# Reading an Interface: A Minibinder on a DUF6894 Domain

## The starting design and how it sits

The target is a DUF6894 domain-containing protein from unclassified Devosia, and the sequence shown may be one domain of it. The binder is a minibinder of 79 residues. Every structure and every binding outcome described here is computed; none is measured.

Target sequence: MPIYFFDIRDDQGLHRDDTGLEFPDLQTAVQEARRTLAEMNRDALAHGGDQGLEILVRDHGEGPVRLSLSLTTENLDGRGR

Starting binder sequence: SSYKITVPPSVEILNPEPAGGFNAIEQLILLYEDVIDFLQEFYDYYADSEDEDDKNFRAALQEAMNTLKAEKEEVEKQN

In silico complex, binder last:
């Protein structure tokens, strides 16, 4: 199976994936990235924080797909949820 | 006071174009659905709270879900 790499950009910076994971195709790899992105934003909301996240899905030679979610909350007194 | 939550999704194909069988619009629709689903979970958690801050948060969740549903419908017209 092809190996896909998942680079993550968050509020701390760019985190390159040097390991990778095996998936049968790009569609399946992107499905996993989509689940991860949603879960990370859900966790940020649970802790009352903002989170900008991008996941770049790439293989050895194929062009990447970028997924992003940007969680923003306004008019908060600093309390978490 | 106003309380606002925004979570704009994006799926973007970068160069070079992926092999056939990948549908970025379909993945974007699914991403919208995932976000709406987790916002609904938070909404349900606070659904019966009488606390004023929780009511404001719940209203913001509903407004965010309404916006995302409308945006998803527009994306679906393109698919």
């Amino acid at each position: 199976m092809p190996i896909y790499f998942f680079d993550i950009r968050d509020d701390q910076g760019l985190h390159r994936d040097d390991t990778g994971l095996e998936f049968p195709d790009l569609q399946t790899a992107v499905q996993e990235a989509r689940r991860t992105l949603a879960e990370m934003n859900r966790d940020a909301l649970a802790h009352g924080g903002d989170q900008g996240l991008e996941i770049l899905v790439r293989d050895h030679g194929e062009g990447p797909v970028r997924l992003s979610l940007s969680l923003t909350t306004e008019n908060l007194d600093g309390r978490g949820r | 006071s106003s309380y606002k939550i925004t979570v704009p999704p994006s799926v973007e194909i970068l160069n070079p174009e992926p092999a056939g069988g990948f549908n970025a619009i379909e993945q974007l629709i699914l991403l919208y659905e995932d976000v709406i689903d987790f916002l609904q979970e938070f909404y349900d958690y606070y659904a019966d709270s009488e606390d004023e801050d929780d009511k404001n948060f719940r209203a913001a969740l509903q407004e965010a879900m309404n916006t995302l549903k409308a945006e998803k419908e527009e994306v679906e017209k393109q698919n």

The binder uses two elements. Its first strand, roughly residues 3 to 13, runs along a target strand, and the two are joined by backbone hydrogen bonds: Lys4 with target Glu74, Thr6 with Thr72, Ser10 with Ser68 and Glu12 with Arg66. Leu14, just past the strand, adds another with Pro64. The binder's first helix lies against a target helix. There Leu31, Val35, Phe38 and Phe42 supply greasy contacts, while Asp34 and Glu41 form salt bridges with target Arg34 and Arg42. Between strand and helix, a loop places Phe22 against target Leu26, Gln27, Val30 and Val65.

Each round below changes the baseline, meaning the best design so far, and is compared with it.

## The helix face and the start of the strand

Round 1 makes L31H. Leu31 sits on the binder's first helix, where it touches the target's Arg34, Leu37 and Leu69.

The predicted consequence of L31H is weakened binding, so Leu31 stays. His31 keeps all three neighbors in the model and even gains a side-chain hydrogen bond to the backbone of target Ser68. The likely problem is polarity: histidine is a poorer match than leucine for the greasy surface of Leu37 and Leu69.

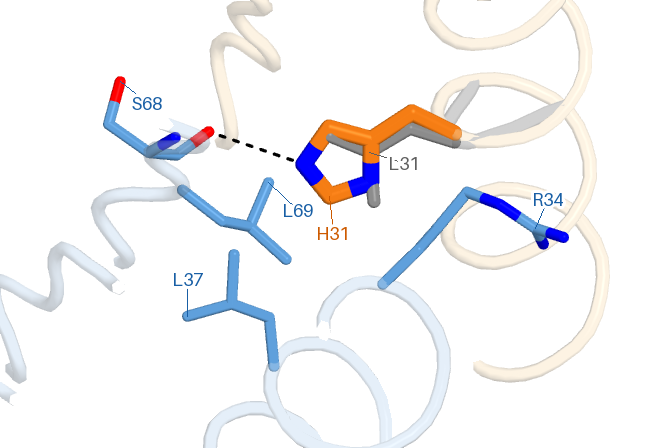
Close-up of L31H, with the old side chain in gray, the new one in orange and target residues Arg34, Leu37, Ser68 and Leu69 in blue. Dashes in these pictures mark polar contacts in a single prediction; the text follows the consensus of the predictions, so the two can differ.

Round 2 makes S2I, in the loop ahead of the first strand. Ser2 has only marginal contact with target Glu74 and Asn75.

The outcome of S2I for engagement of the target is predicted to be an improvement, and Ile2 joins the baseline. It now rests against target Leu76 and forms a backbone hydrogen bond with it, while Lys4 also comes to touch Leu76. A plausible reason is that isoleucine offers a greasy side chain to a greasy neighbor, which serine cannot do.

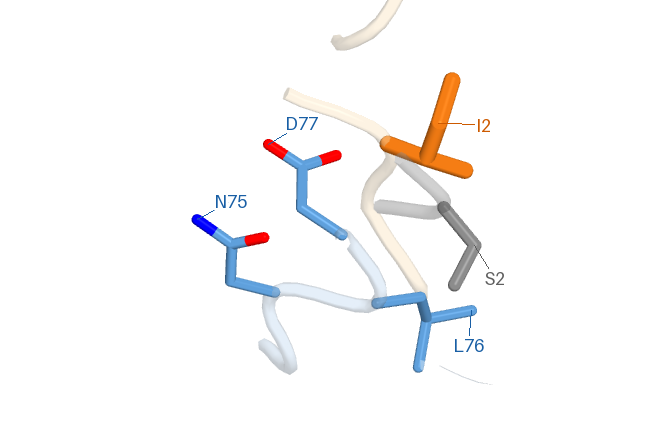
Close-up of S2I beside target residues Asn75, Leu76 and Asp77.

Round 3 makes I5Y. Ile5 is on the first strand, with only light contact to target Leu71, Thr72 and Thr73.

If I5Y is made, binding to the target is predicted to be much poorer, and Ile5 remains. Tyr5 actually gains contacts, with Leu69, Ser70 and Leu71. The cost appears nearby: Lys4 loses its backbone hydrogen bond with Glu74, Ile2 exchanges its bond with Leu76 for one with Glu74, and Ser1 lets go of Asn75. The larger tyrosine probably disturbs how the strand's first residues pair with the target.

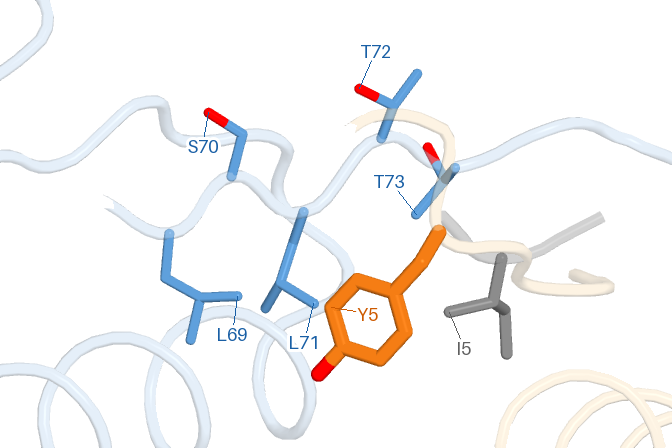
Close-up of I5Y, with target residues Leu69, Ser70, Leu71, Thr72 and Thr73.

## The helix core and the connecting loop

Round 4 makes V35Y. Val35 is on the first helix, one turn beyond Leu31, and rests against target Leu69.

The predicted consequence of V35Y is greatly weakened binding, and the baseline keeps Val35. Tyr35 touches more of the target, adding Leu37 and Ala38 to Leu69, yet Leu31 loses its contact with Leu37 and Lys4 loses Leu76. The likely reason is size: a bulky ring seems to displace neighbors that valine leaves in place.

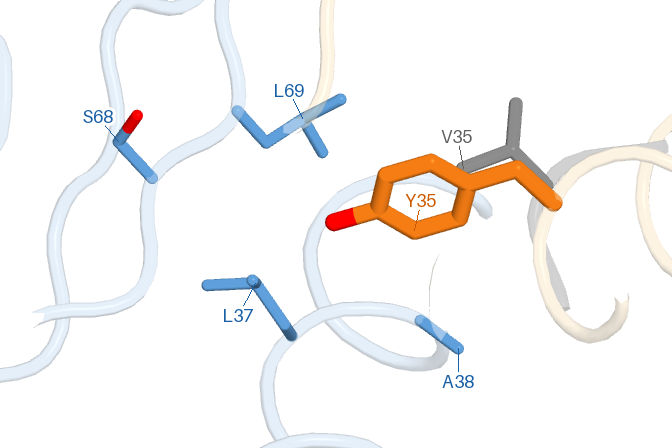
Close-up of V35Y, with target residues Leu37, Ala38, Ser68 and Leu69.

Round 5 makes S1N/N15Q/F22I/Q27N. Ser1 hydrogen-bonds to target Asn75 and Asp77, and Asn15 makes only light contact with Gly63 and Pro64. Phe22 lies against Leu26, Gln27, Val30 and Val65. Gln27, on the first helix, touches Val30 and hydrogen-bonds to Arg34.

The outcome of S1N/N15Q/F22I/Q27N for engagement of the target is predicted to be a loss, and none of the four is kept. Asn1 touches Asn75 but no longer hydrogen-bonds, Gln15 settles more firmly on Gly63 and Pro64, and Ile22 keeps all of phenylalanine's neighbors. Asn27 holds its bond to Arg34 but loses Val30, probably because its side chain is shorter. With four mutations at once, the loss cannot be pinned on any one.

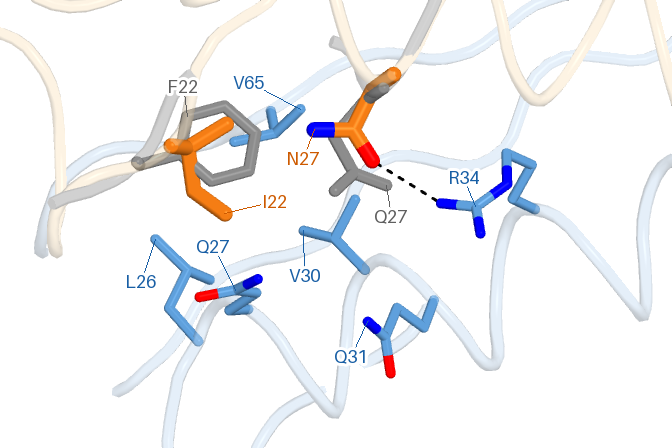
Close-up of F22I and Q27N from the four-part edit, with target residues Leu26, Gln27, Val30, Gln31, Arg34 and Val65.

Round 6 makes S1K/I13Y/A19K/F22T. Ser1 and Phe22 have the contacts just described. Ile13, at the end of the strand, has slight contact with target Pro64, and Ala19, in the loop, has slight contact with Glu62.

If S1K/I13Y/A19K/F22T is made, binding is predicted to be much poorer, so the baseline is unchanged. Tyr13 gains Val65, and Lys1 touches Asn75 and Asp77 without its former hydrogen bonds. Lys19 finds no lasting partner, and Thr22 loses all four of phenylalanine's. Threonine is small and partly polar, so it may be unable to fill that greasy site, but the combination leaves each mutation's share unknown.

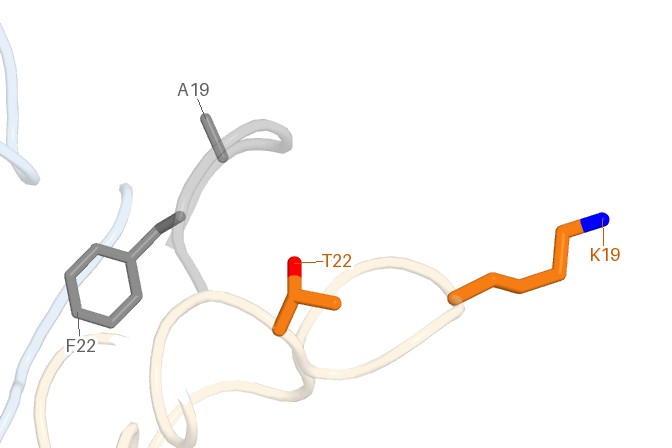
Close-up of F22T and A19K, with the old binder laid onto the new pose and no target residue close enough to be drawn.

Round 7 makes L14V. Leu14, in the loop after the strand, touches target Pro64 and Arg66 and shares a backbone hydrogen bond with Pro64.

The predicted consequence of L14V is preserved binding. With no gain, Leu14 stays in the baseline. Val14 keeps every one of those contacts, although Leu31 loses Leu37. Both side chains are greasy, which probably makes them interchangeable here.

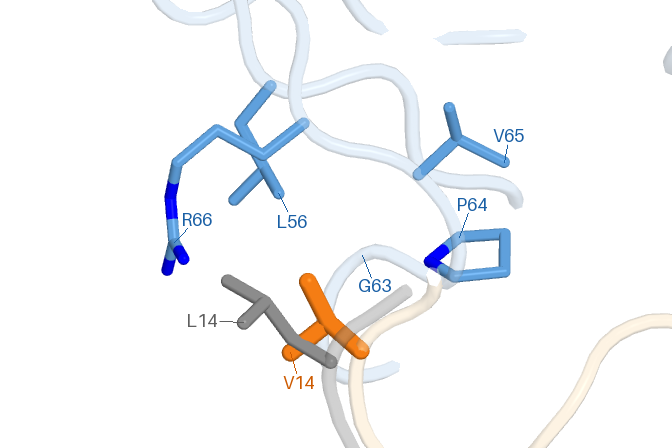
Close-up of L14V, with target residues Leu56, Gly63, Pro64, Val65 and Arg66.

## The middle of the strand and the loop's anchor

Round 8 makes P8E. Pro8 sits mid-strand and touches target Ser70, but forms no backbone hydrogen bond.

The outcome of P8E for engagement of the target is predicted to be an improvement, and Glu8 enters the baseline. It forms a backbone hydrogen bond with Ser70, filling a gap in the strand pairing, and both Val7 and Phe38 now reach Leu71. Proline lacks the backbone N–H that other residues have, so removing it likely lets the strands pair more fully.

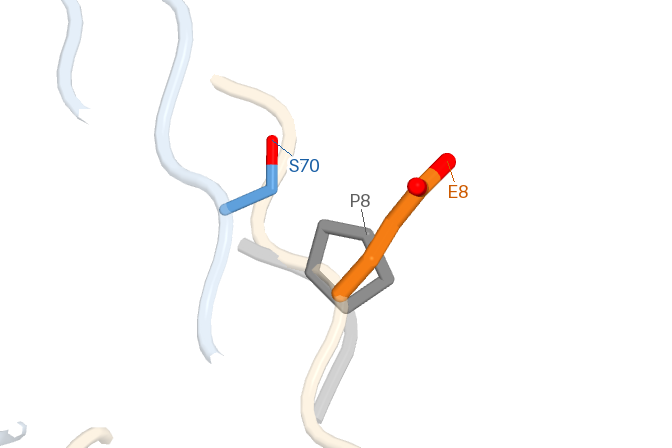
Close-up of P8E beside target residue Ser70.

Round 9 makes E8T, at the same position. Glu8 contributes its backbone hydrogen bond with target Ser70.

If E8T is made, binding is predicted to be poorer, and Glu8 stays. Thr8 keeps the backbone bond, and Leu31 gains Leu69, but Val7 and Phe38 both lose Leu71. That lost greasy contact may explain the result, though it lies away from the mutated side chain.

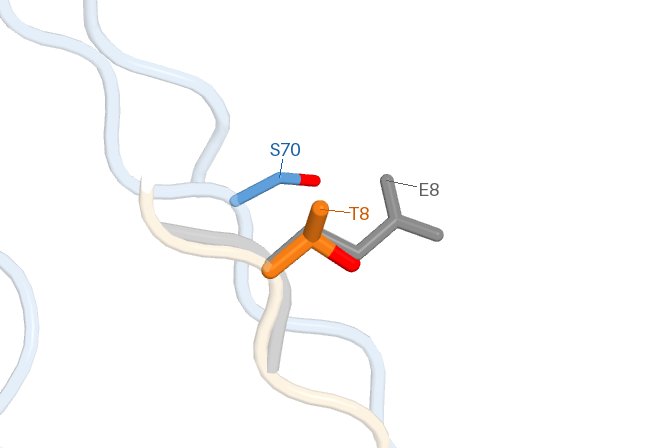
Close-up of E8T beside target residue Ser70.

Round 10 makes F22I, this time alone. Phe22 still touches target Leu26, Gln27, Val30 and Val65.

The predicted consequence of F22I is preserved binding, so Phe22 is retained. Ile22 keeps all four neighbors, Pro18 gains a backbone hydrogen bond with Gly63, and Leu31 gains Leu69. Isoleucine is probably greasy and large enough to do phenylalanine's job.

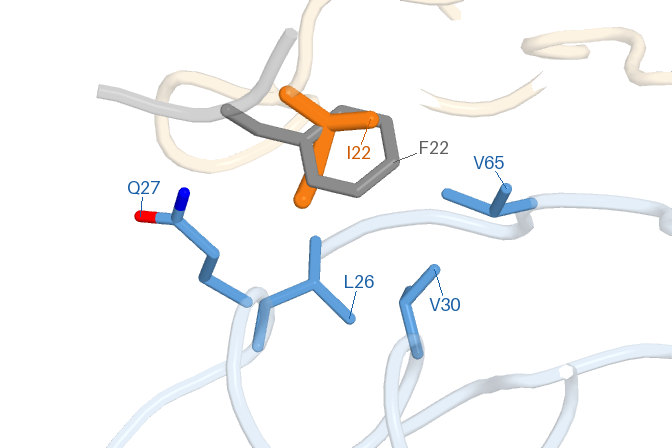
Close-up of F22I, with target residues Leu26, Gln27, Val30 and Val65.

Round 11 makes F22W, starting from the same Phe22 and the same four contacts.

The outcome of F22W for engagement of the target is predicted to be a loss, and Phe22 remains. Trp22 touches the same four residues, so the contacts do not explain the drop. Tryptophan's extra bulk may fit less comfortably, but that is only a guess.

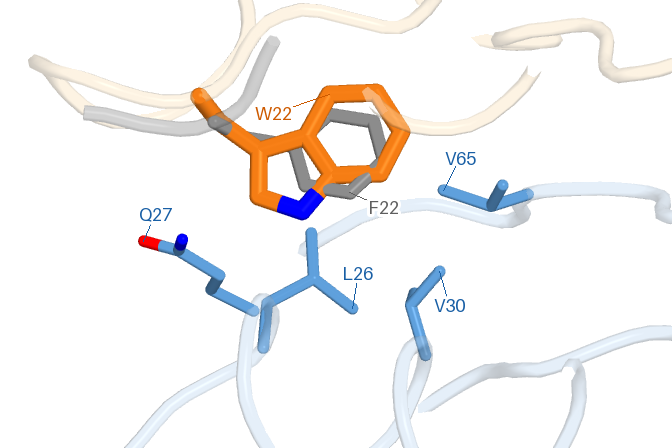
Close-up of F22W, with target residues Leu26, Gln27, Val30 and Val65.

## The strand, from its start to its middle

Round 12 makes K4A. Lys4 shares a backbone hydrogen bond with target Glu74 and rests its side chain against Leu76.

If K4A is made, binding is predicted to be comparable, and the baseline keeps Lys4. Ala4 retains the backbone bond and touches Glu74 instead of Leu76, while residues 1 to 3 rearrange their contacts. The backbone probably matters more here than the lysine side chain.

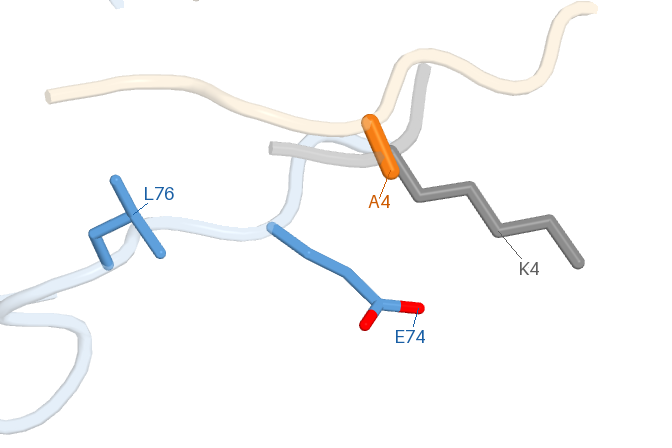
Close-up of K4A, with target residues Glu74 and Leu76.

Round 13 makes V7N. Val7, on the strand, touches target Leu71.

The predicted consequence of V7N is weakened binding, and Val7 stays. Asn7 has only faint contact with Asn41, Leu69, Ser70 and Leu71, and Phe38 loses both Ala38 and Leu71. A polar side chain is likely a poor match for this leucine-rich patch.

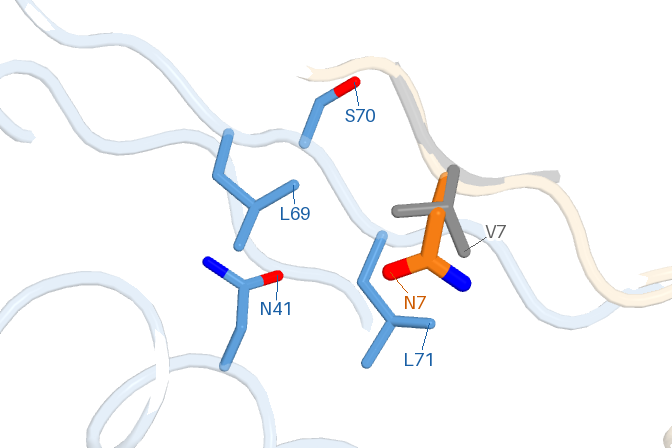
Close-up of V7N, with target residues Asn41, Leu69, Ser70 and Leu71.

Round 14 makes V7M/E8T/F22L/Q27E. Val7 touches Leu71, Glu8 pairs through its backbone with Ser70, Phe22 holds its four neighbors, and Gln27 touches Val30 and hydrogen-bonds to Arg34.

The outcome of V7M/E8T/F22L/Q27E for engagement of the target is predicted to be an improvement, and all four mutations join the baseline. Met7 reaches Asn41, Leu69 and Leu71, Thr8 keeps the backbone bond, and Leu22 retains only Leu26 and Gln27. Glu27 forms a salt bridge with Arg34, as suits opposite charges. Which mutation deserves the credit is unresolved, though E8T alone was predicted to be a loss in its earlier setting.

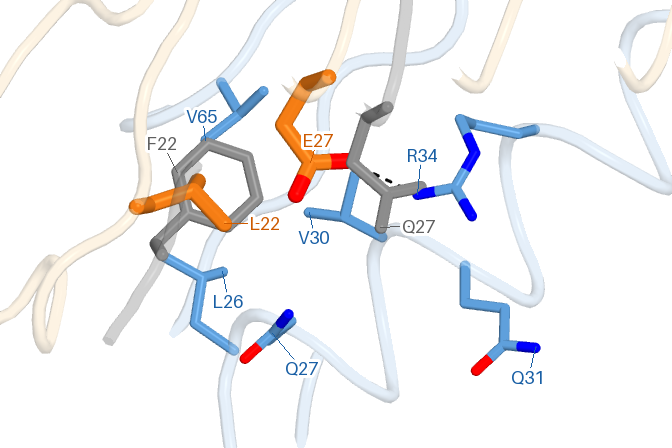
Close-up of F22L and Q27E from the four-part edit, with target residues Leu26, Gln27, Val30, Gln31, Arg34 and Val65.

## The helix beside target Arg34

Round 15 makes L30Y. Leu30, on the first helix, lies against target Arg34.

If L30Y is made, binding is predicted to be comparable, so Leu30 stays. Tyr30 also lies against Arg34. Either side chain can probably cover the arginine, one with a greasy surface and the other with an aromatic ring.

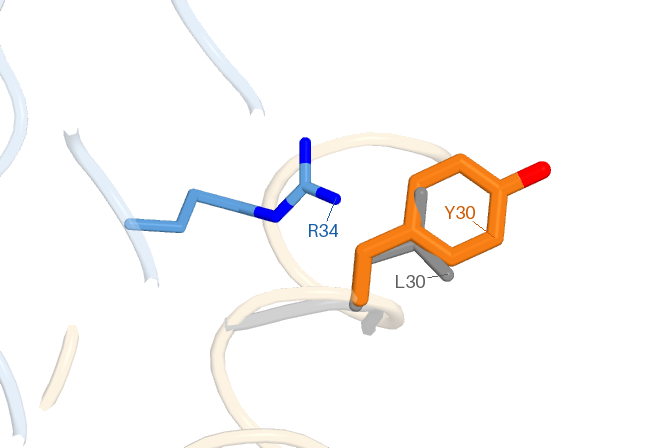
Close-up of L30Y beside target residue Arg34.

Round 16 makes L31A. Leu31 touches target Arg34 and Leu37.

The predicted consequence of L31A is greatly weakened binding, and the baseline stands. Ala31 has only a trace of contact with Arg34, and Met7 loses Asn41. Alanine is probably too small to fill leucine's place.

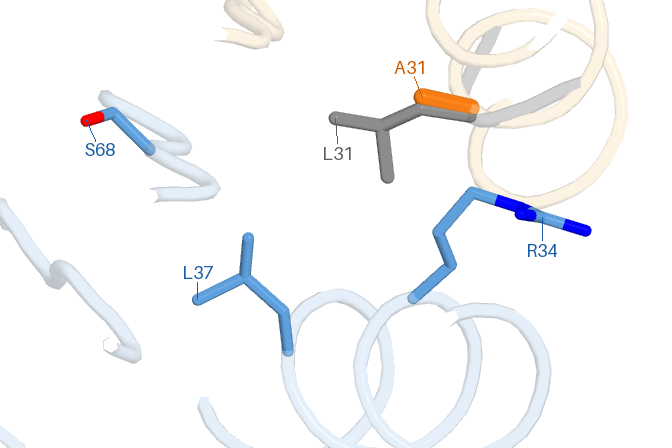
Close-up of L31A, with target residues Arg34, Leu37 and Ser68.

## The best design

The best design overall is the one from round 14. It differs from the start by S2I, V7M, P8T, F22L and Q27E, and its predicted binding is far better.

Final binder sequence: SIYKITMTPSVEILNPEPAGGLNAIEELILLYEDVIDFLQEFYDYYADSEDEDDKNFRAALQEAMNTLKAEKEEVEKQN

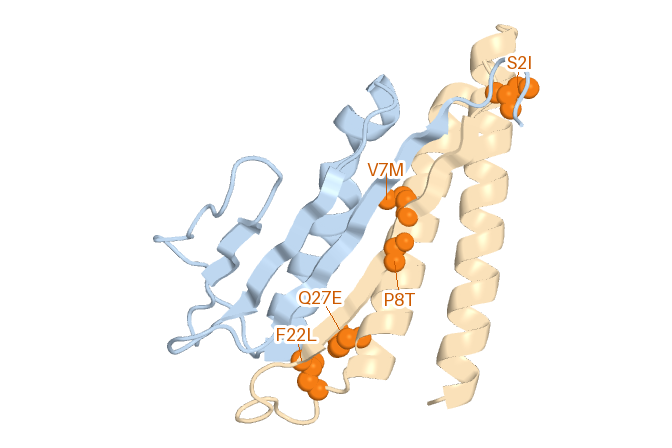
The whole final complex, with the target in pale blue, the binder in pale orange and the side chains that differ from the start as orange spheres.

## What this target wants from a binder

The predictions favor a strand that pairs fully with target residues 64 to 76. Position 8 should not be proline; glutamate and threonine both supply the backbone bond, although their ranking seems to depend on the surrounding residues. Position 2 favors greasy isoleucine over serine, and position 5 favors isoleucine over tyrosine. Position 7 wants a greasy side chain: valine serves, asparagine does not, and methionine appears in a better combination.

On the helix, position 31 wants leucine rather than polar histidine or small alanine, and position 35 wants compact valine rather than tyrosine. Position 30 accepts leucine or tyrosine. At position 27, glutamate suits Arg34, but its separate effect is untested. Asp34 and Glu41 face arginines, and Phe38 and Phe42 cover greasy ground; these four are never varied, so their importance is inferred from contacts alone.

In the loops, position 22 accepts phenylalanine or isoleucine, with leucine found in the best design. Tryptophan is disfavored, and threonine is suspect because it appears only in a much poorer combination. Position 14 tolerates leucine or valine. The broader lesson is that more contacts do not guarantee better predicted binding: both tyrosines that touch more of the target, at positions 5 and 35, are predicted to be far worse.